# Minibinder variants against a bS18 acetyltransferase

The target is [ribosomal protein bS18]-alanine N-acetyltransferase from Actinomycetes.

Target sequence: MRTLSDFDAPRCAELETQLFPGDDPWPTEAFREAFNQAHTIYIGEDDPETGTLIGYAGIAAMGPADAPEFEIHTIGVDPAYQRRGIGRRLMAELLRIADHYGAPIFLEVRTDNEPAITLYENLGFQRLGVRRNYYQPSGADAYTMKREAKPQP

Starting binder: RSKLSKFTAKIDKEELLKNGKVSKVILTLDGKEYKLTKKEDDIRVLKQKGHYIITIVSKKGEVFKIRLDKDGEPERLFLIAQ

Co-folded model of the target and the binder:
Amino acid sequence: MRTLSDFDAPRCAELETQLFPGDDPWPTEAFREAFNQAHTIYIGEDDPETGTLIGYAGIAAMGPADAPEFEIHTIGVDPAYQRRGIGRRLMAELLRIADHYGAPIFLEVRTDNEPAITLYENLGFQRLGVRRNYYQPSGADAYTMKREAKPQP
Amino acid sequence: RSKLSKFTAKIDKEELLKNGKVSKVILTLDGKEYKLTKKEDDIRVLKQKGHYIITIVSKKGEVFKIRLDKDGEPERLFLIAQ
Repeated sequence: MRTLSDFDAPRCAELETQLFPGDDPWPTEAFREAFNQAHTIYIGEDDPETGTLIGYAGIAAMGPADAPEFEIHTIGVDPAYQRRGIGRRLMAELLRIADHYGAPIFLEVRTDNEPAITLYENLGFQRLGVRRNYYQPSGADAYTMKREAKPQP
Repeated sequence: RSKLSKFTAKIDKEELLKNGKVSKVILTLDGKEYKLTKKEDDIRVLKQKGHYIITIVSKKGEVFKIRLDKDGEPERLFLIAQ
């Protein structure tokens, strides 16, 4: 796992286009803007043999300083590398960040993305509701999901 | 959610929806007004797939985050740091 920078934006955009056709995939400049947002972190995993970026994810602090909460901005895994635990490892790192602050995490996910929903539910996310026509131009709906703050020891 | 603040946020929705940009934000948070501009402050717009996040770092070092729905209507605003 490593922190992403502007240098990674073109590869992220390439993967984004493959993963989110019809859902307004982020171009290179959107990733560069995202990487420079205050209180926002993007991480990735490289293929250890090729050094190619094969997964990315982002999280932002959204709550006030005394009651922080986090929002997942994106998560994607190269289609050729799916079902190898990369998505789970990316999520685990994002959860570790939120758990450090004792904070809940929110995300949106396509309602028909069964593999992602199953992963998130296994990680403790629960469905809160549906946002109609969240994705454009496809018109697909999203679930809003929340993982409650982890109890402090 | 605990300690939700009362707020207003005014932006040029046409500039946001057509150009993906925000040059000025007039916001109130807990009775205080902030006039934030791209000329004096760092205003960055991130278009998510079904909402917008505006991150503002004021010239005083205050950090605001504003979540807007897909139509540019404010949903949430936070003062993250000062």

Every structure and binding outcome here is computed, and none is measured.

## 1. I80Y

In the starting binder, our first reference, I80 on strand 7 rests against target H39, M62 and G63. With I80Y, predicted binding is greatly diminished. The variant cannot be reliably placed on the target, perhaps because the larger ring is awkward beside these loops.

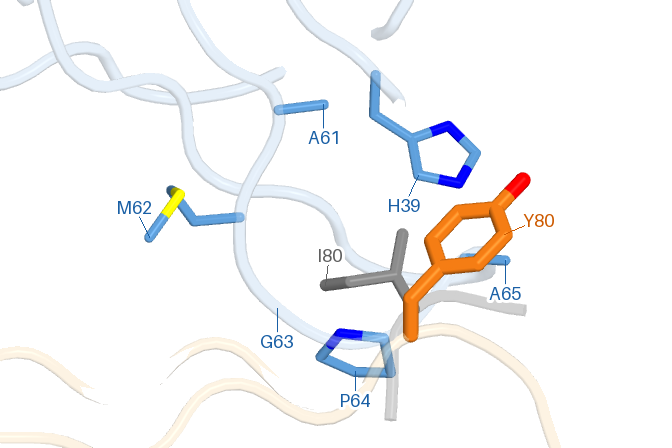
I80Y near target H39, M62 and G63, with the old side chain gray, the new one orange and target residues blue. Here and below, any dashes link polar atoms that lie close in one sampled model; the text follows the consensus of the predictions, so the two can differ.

## 2. K49R

The binder's loop residue K49 forms a salt bridge with target E16 and touches F20, D23 and Y135. The K49R variant gains predicted affinity and becomes the reference. Arginine retains those contacts and adds a hydrogen bond to target T74, which may help in this background.

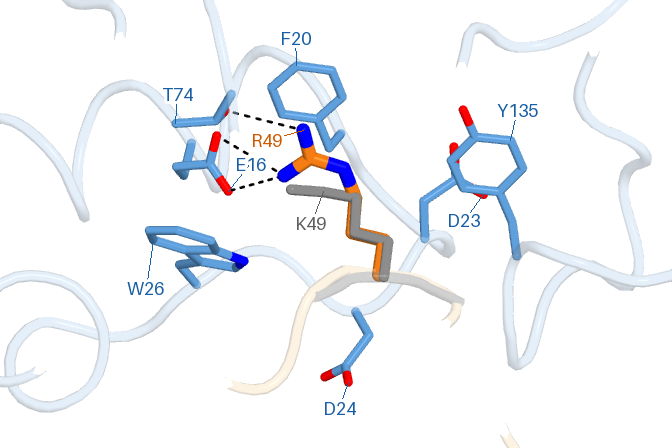
K49R with target E16, F20, D23, T74 and Y135.

## 3. E75D

On binder strand 7, E75 pairs with target R131. With E75D, modelled association is strongly disfavored relative to the reference. The shorter acid hardly reaches R131, and binder Q48, I53 and K65 lose contacts while L79 gains one. That wider rearrangement may matter more than the salt bridge.

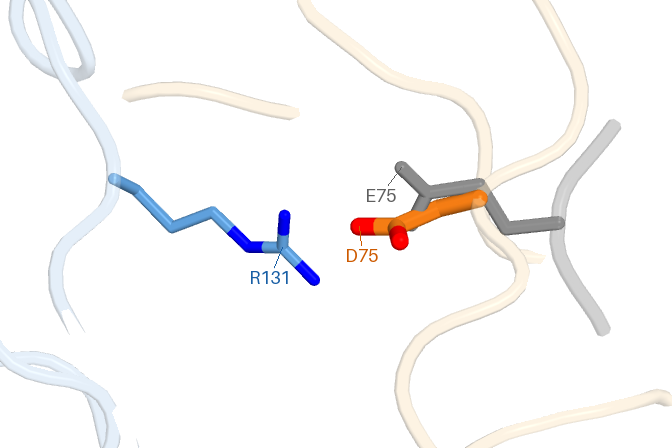
E75D beside target R131.

## 4. L46H

Binder L46, on strand 4, nestles among target W26, A34, Q37 and H73. Versus the reference, L46H is probably a far weaker binder. No dependable pose emerges, and I suspect a polar imidazole is a poor substitute for leucine in this partly hydrophobic patch.

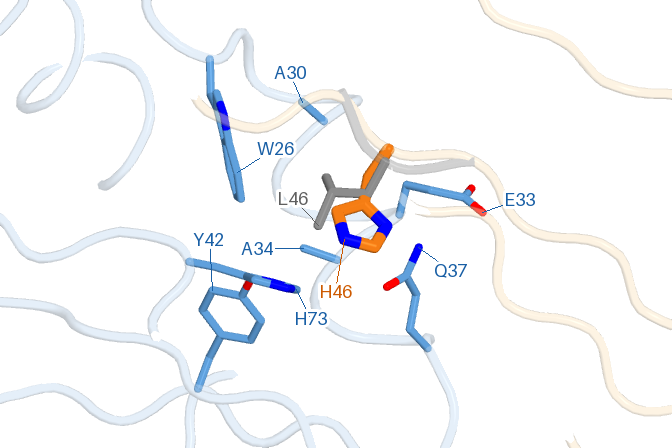
L46H laid onto the reference pose, near target W26, A34, Q37 and H73.

## 5. L46Y+H51Y+F78N

Besides L46, this variant changes the binder's loop residue H51, hydrogen-bonded to target E71 and Y134, and F78 on strand 7, which lies against target M62 and G63. The combination is likely a major setback. Its placement is uncertain. Crowding by the tyrosines or loss of the phenyl ring could contribute, but no mutation can be singled out.

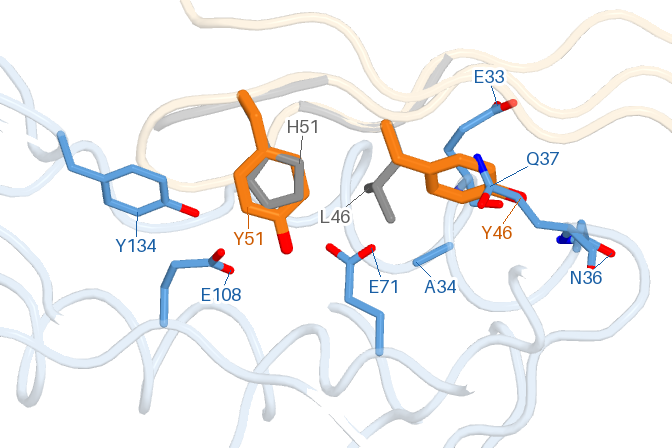
L46Y+H51Y laid onto the reference pose, near target A34, Q37, E71 and Y134.

## 6. Q48L

Q48, in a binder loop, touches target W26 and H73 and hydrogen-bonds to the latter. With Q48L, predicted binding is enhanced, and the mutation is carried forward. Leucine contacts both rings without the hydrogen bond, and binder F78 picks up target E69. A nonpolar side chain plausibly suits these aromatic neighbors better.

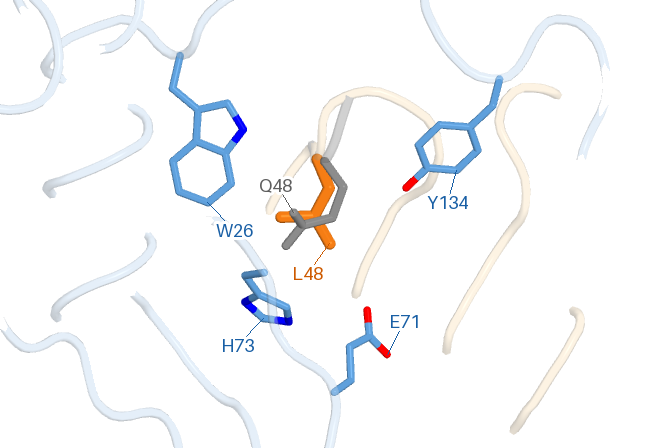
Q48L beside target W26 and H73.

## 7. K65F

From binder strand 6, K65 hydrogen-bonds to target T40 and the A38 backbone, and leans on M62. The K65F variant suffers a large loss of predicted affinity. The ring touches target H39 and M62, while binder L46 loses W26 and V63 loses H39. Added packing apparently cannot replace lysine's hydrogen bonds.

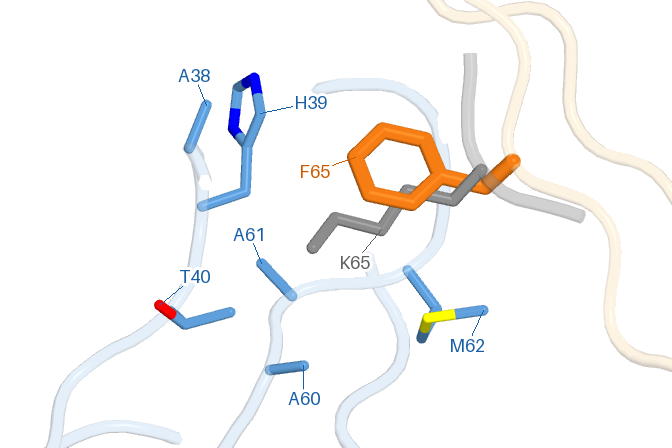
K65F with target A38, H39, T40 and M62.

## 8. G50F

G50, in a binder loop, only grazes target Y134. With G50F, computed association is heavily disfavored against the reference. Phenylalanine reaches target E108, Y134, Y135 and A142 and gains a backbone hydrogen bond with Y134, but binder R49, H51 and K70 give up contacts. The loop may need glycine's small size or backbone freedom.

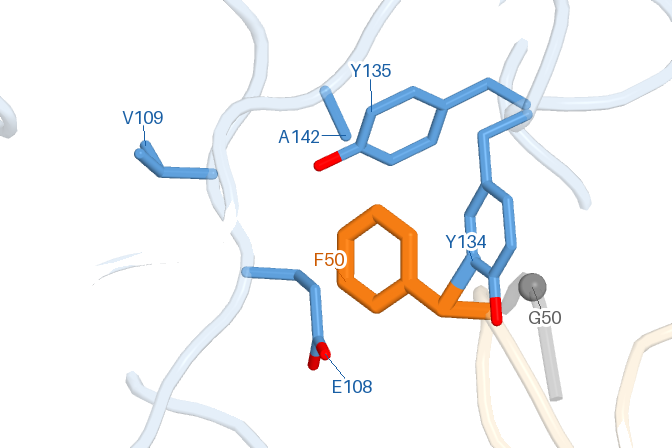
G50F among target E108, Y134, Y135 and A142.

## 9. R49K

Binder R49 bridges to target E16, touches F20, D23 and Y135, and hydrogen-bonds to T74. Versus the reference, the R49K reversion is probably the stronger binder, and it is kept. The T74 bond goes, the other contacts stay, and binder K47 regains a backbone hydrogen bond with target W26. Q48L has arrived since lysine and arginine were last compared, so the preference may depend on that neighbor.

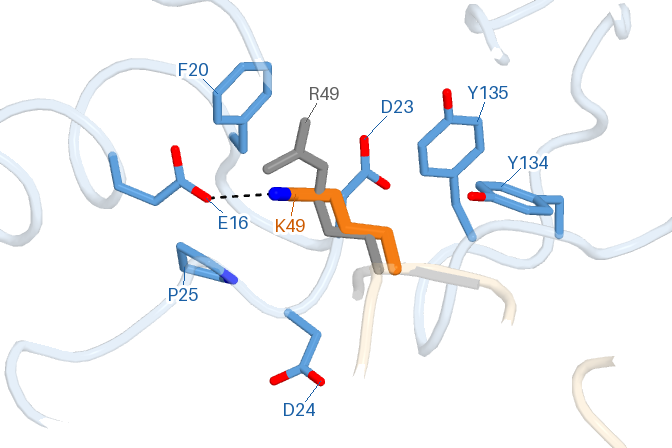
R49K with target E16, F20, D23 and Y135.

## 10. I53T

I53, on binder strand 5, sits against target M62 and E71. I53T is likely a large step backward. Threonine hydrogen-bonds to E71 but leaves M62, and binder H51 loses its own E71 bond and its packing against Y134. The hydroxyl may compete with H51 while offering less nonpolar surface.

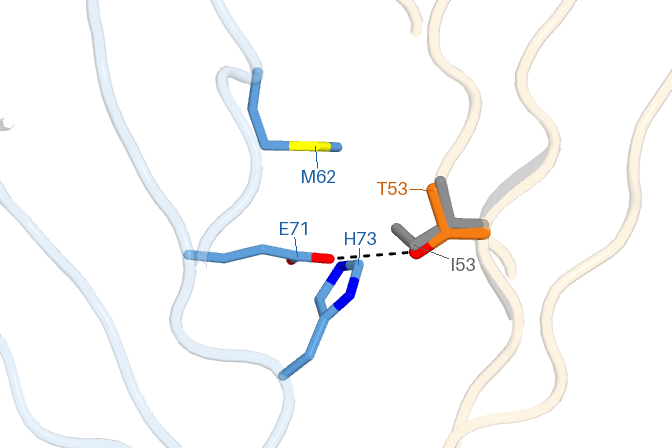
I53T near target M62, E71 and H73.

## 11. L46E

Binder L46 now contacts target W26, A34 and Q37. With L46E, predicted binding is sharply diminished. There is no trustworthy pose to inspect, but stripping water from a carboxylate to fit it into leucine's place should be costly.

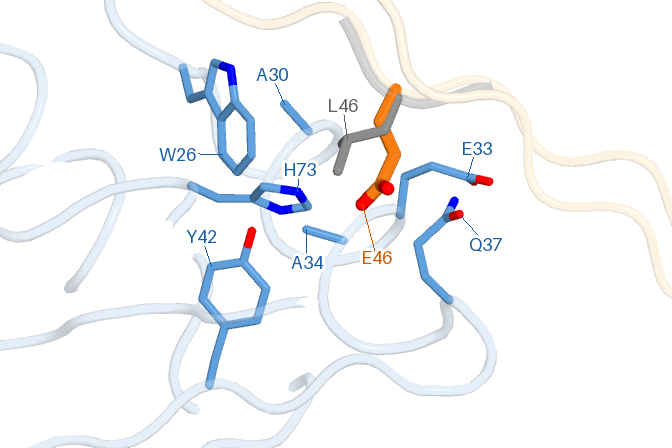
L46E laid onto the reference pose, near target W26, A34 and Q37.

## 12. E75R

This mutation reverses the charge of binder E75, the salt-bridge partner of target R131. The E75R variant roughly keeps its predicted affinity, and the reference stands. Arginine makes no lasting target contact, so the bridge looks dispensable, and its loss alone cannot explain E75D.

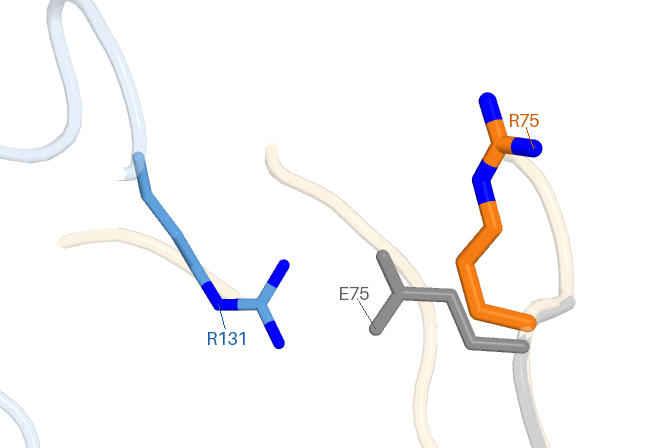
E75R beside target R131.

## 13. I80Y

In the present reference, binder I80 touches target H39, G63 and P64. With I80Y, modelled association is disfavored. This time tyrosine has a defined position, keeping those neighbors and hydrogen-bonding to the target backbone at A61 and G63. However, binder I53 loses target E71 and V63 loses H39, suggesting that the ring fits at a cost elsewhere.

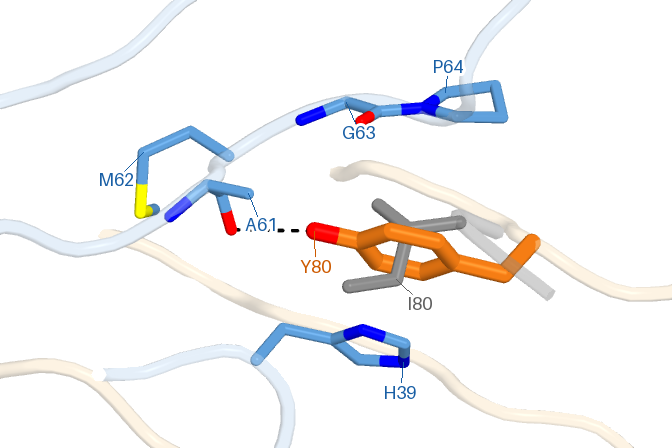
I80Y with target H39, A61, G63 and P64.

## 14. K49V

Binder K49 again pairs with target E16 and runs past F20, D23 and Y135. Versus the reference, K49V is probably a much weaker binder. Valine keeps Y135 and gains a backbone hydrogen bond with Y134, but loses the rest. This acidic corner seems to need both reach and positive charge.

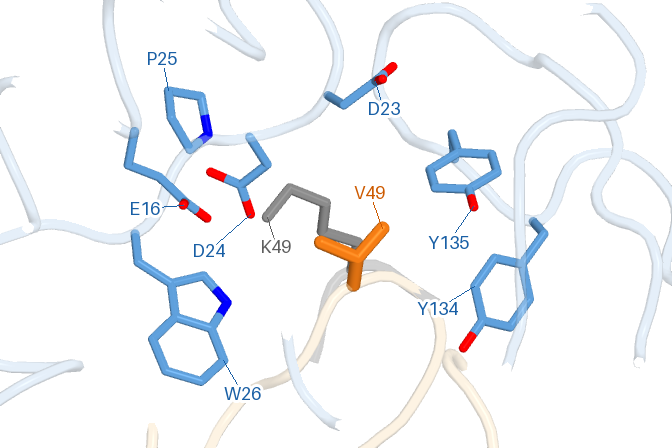
K49V with target E16, D23, Y134 and Y135.

## 15. R1S+L4N+L77A

Binder R1 and L4 lie in the N-terminal loop and L77 on strand 7, and none steadily touches the target in the reference. R1S+L4N+L77A is likely an improvement, and all three are carried forward. The new residues make no persistent target contacts either, so the contacts neither explain the gain nor show which mutation matters.

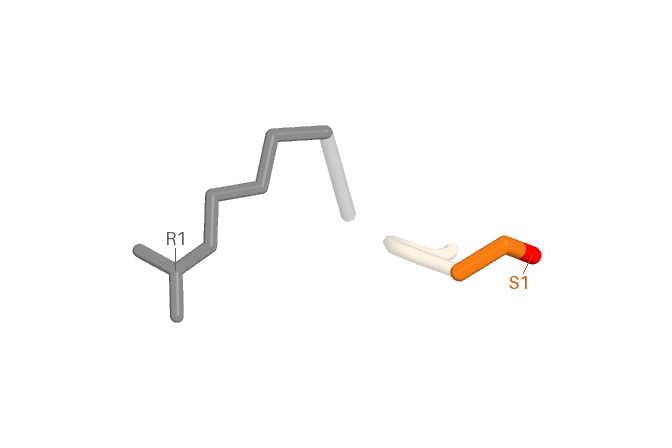
R1S, with the old binder laid onto the new pose and no target residue close enough to draw.

## 16. F78I

Binder F78 lies across target M62, G63 and E69. With F78I, predicted binding is about preserved, and the reference retains phenylalanine. Isoleucine trades E69 for P64, while binder R44 gains a salt bridge to target E33 and R76 a hydrogen bond to the M62 backbone. An aliphatic side chain appears sufficient here.

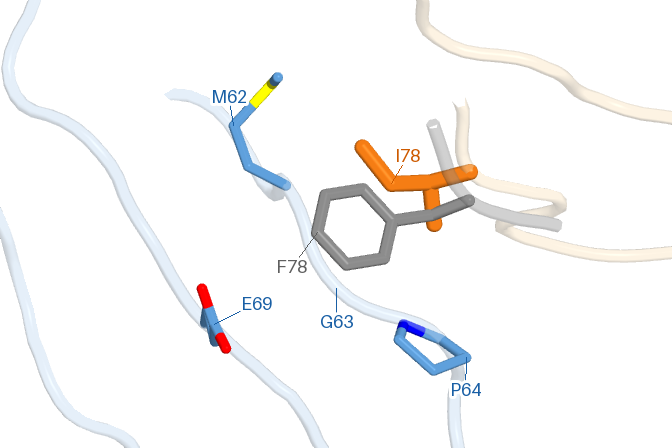
F78I near target M62, G63, P64 and E69.

## 17. L46E

With R1S+L4N+L77A in place, binder L46 still rests on target W26, A34 and Q37. The L46E variant loses predicted affinity. Glutamate now settles against W26, A34 and H73 and hydrogen-bonds to target Y42 and H73, but binder K49, I53 and F78 shed contacts. The new bonds probably do not repay the cost of burying a charge.

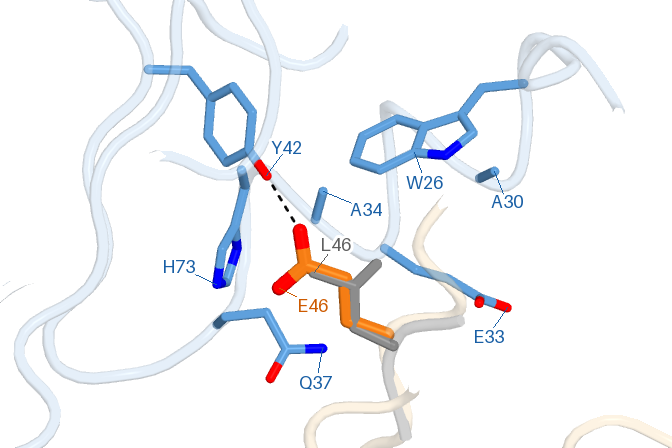
L46E among target W26, A34, Y42 and H73.

## The best design and what the target wants

The best design carries R1S+L4N+Q48L+L77A. It is predicted to bind far better than the start, with a confidently modelled interface.

Final binder: SSKNSKFTAKIDKEELLKNGKVSKVILTLDGKEYKLTKKEDDIRVLKLKGHYIITIVSKKGEVFKIRLDKDGEPERAFLIAQ

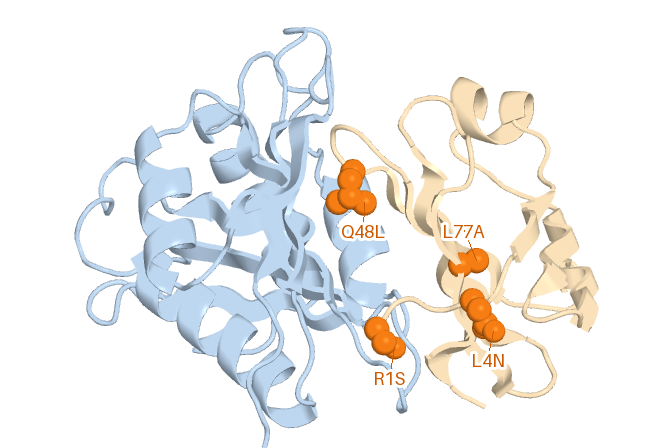
The final complex, with the target pale blue, the binder pale orange and side chains that differ from the start as orange spheres.

The predictions favor nonpolar binder residues on two patches. Leucines at 46 and 48 meet the surface around target W26, while I53, F78 and I80 gather around target M62. Isoleucine serves about equally well at 78.

Around these, the favored designs hold specific polar contacts. Binder position 49 needs a long, positive side chain for target E16, with lysine preferred alongside L48. K65 donates hydrogen bonds to target A38 and T40. H51 bonds to target E71 and Y134, though it is never varied alone. The salt bridges from binder K47, R67 and R76 to target acids are present but untested.

The predictions argue against histidine or glutamate at binder position 46, valine at 49, threonine at 53, aspartate at 75, and aromatic rings at 50, 65 or 80. Several of these make attractive new contacts while their neighbors lose old ones, so a mutation is best judged across the whole interface.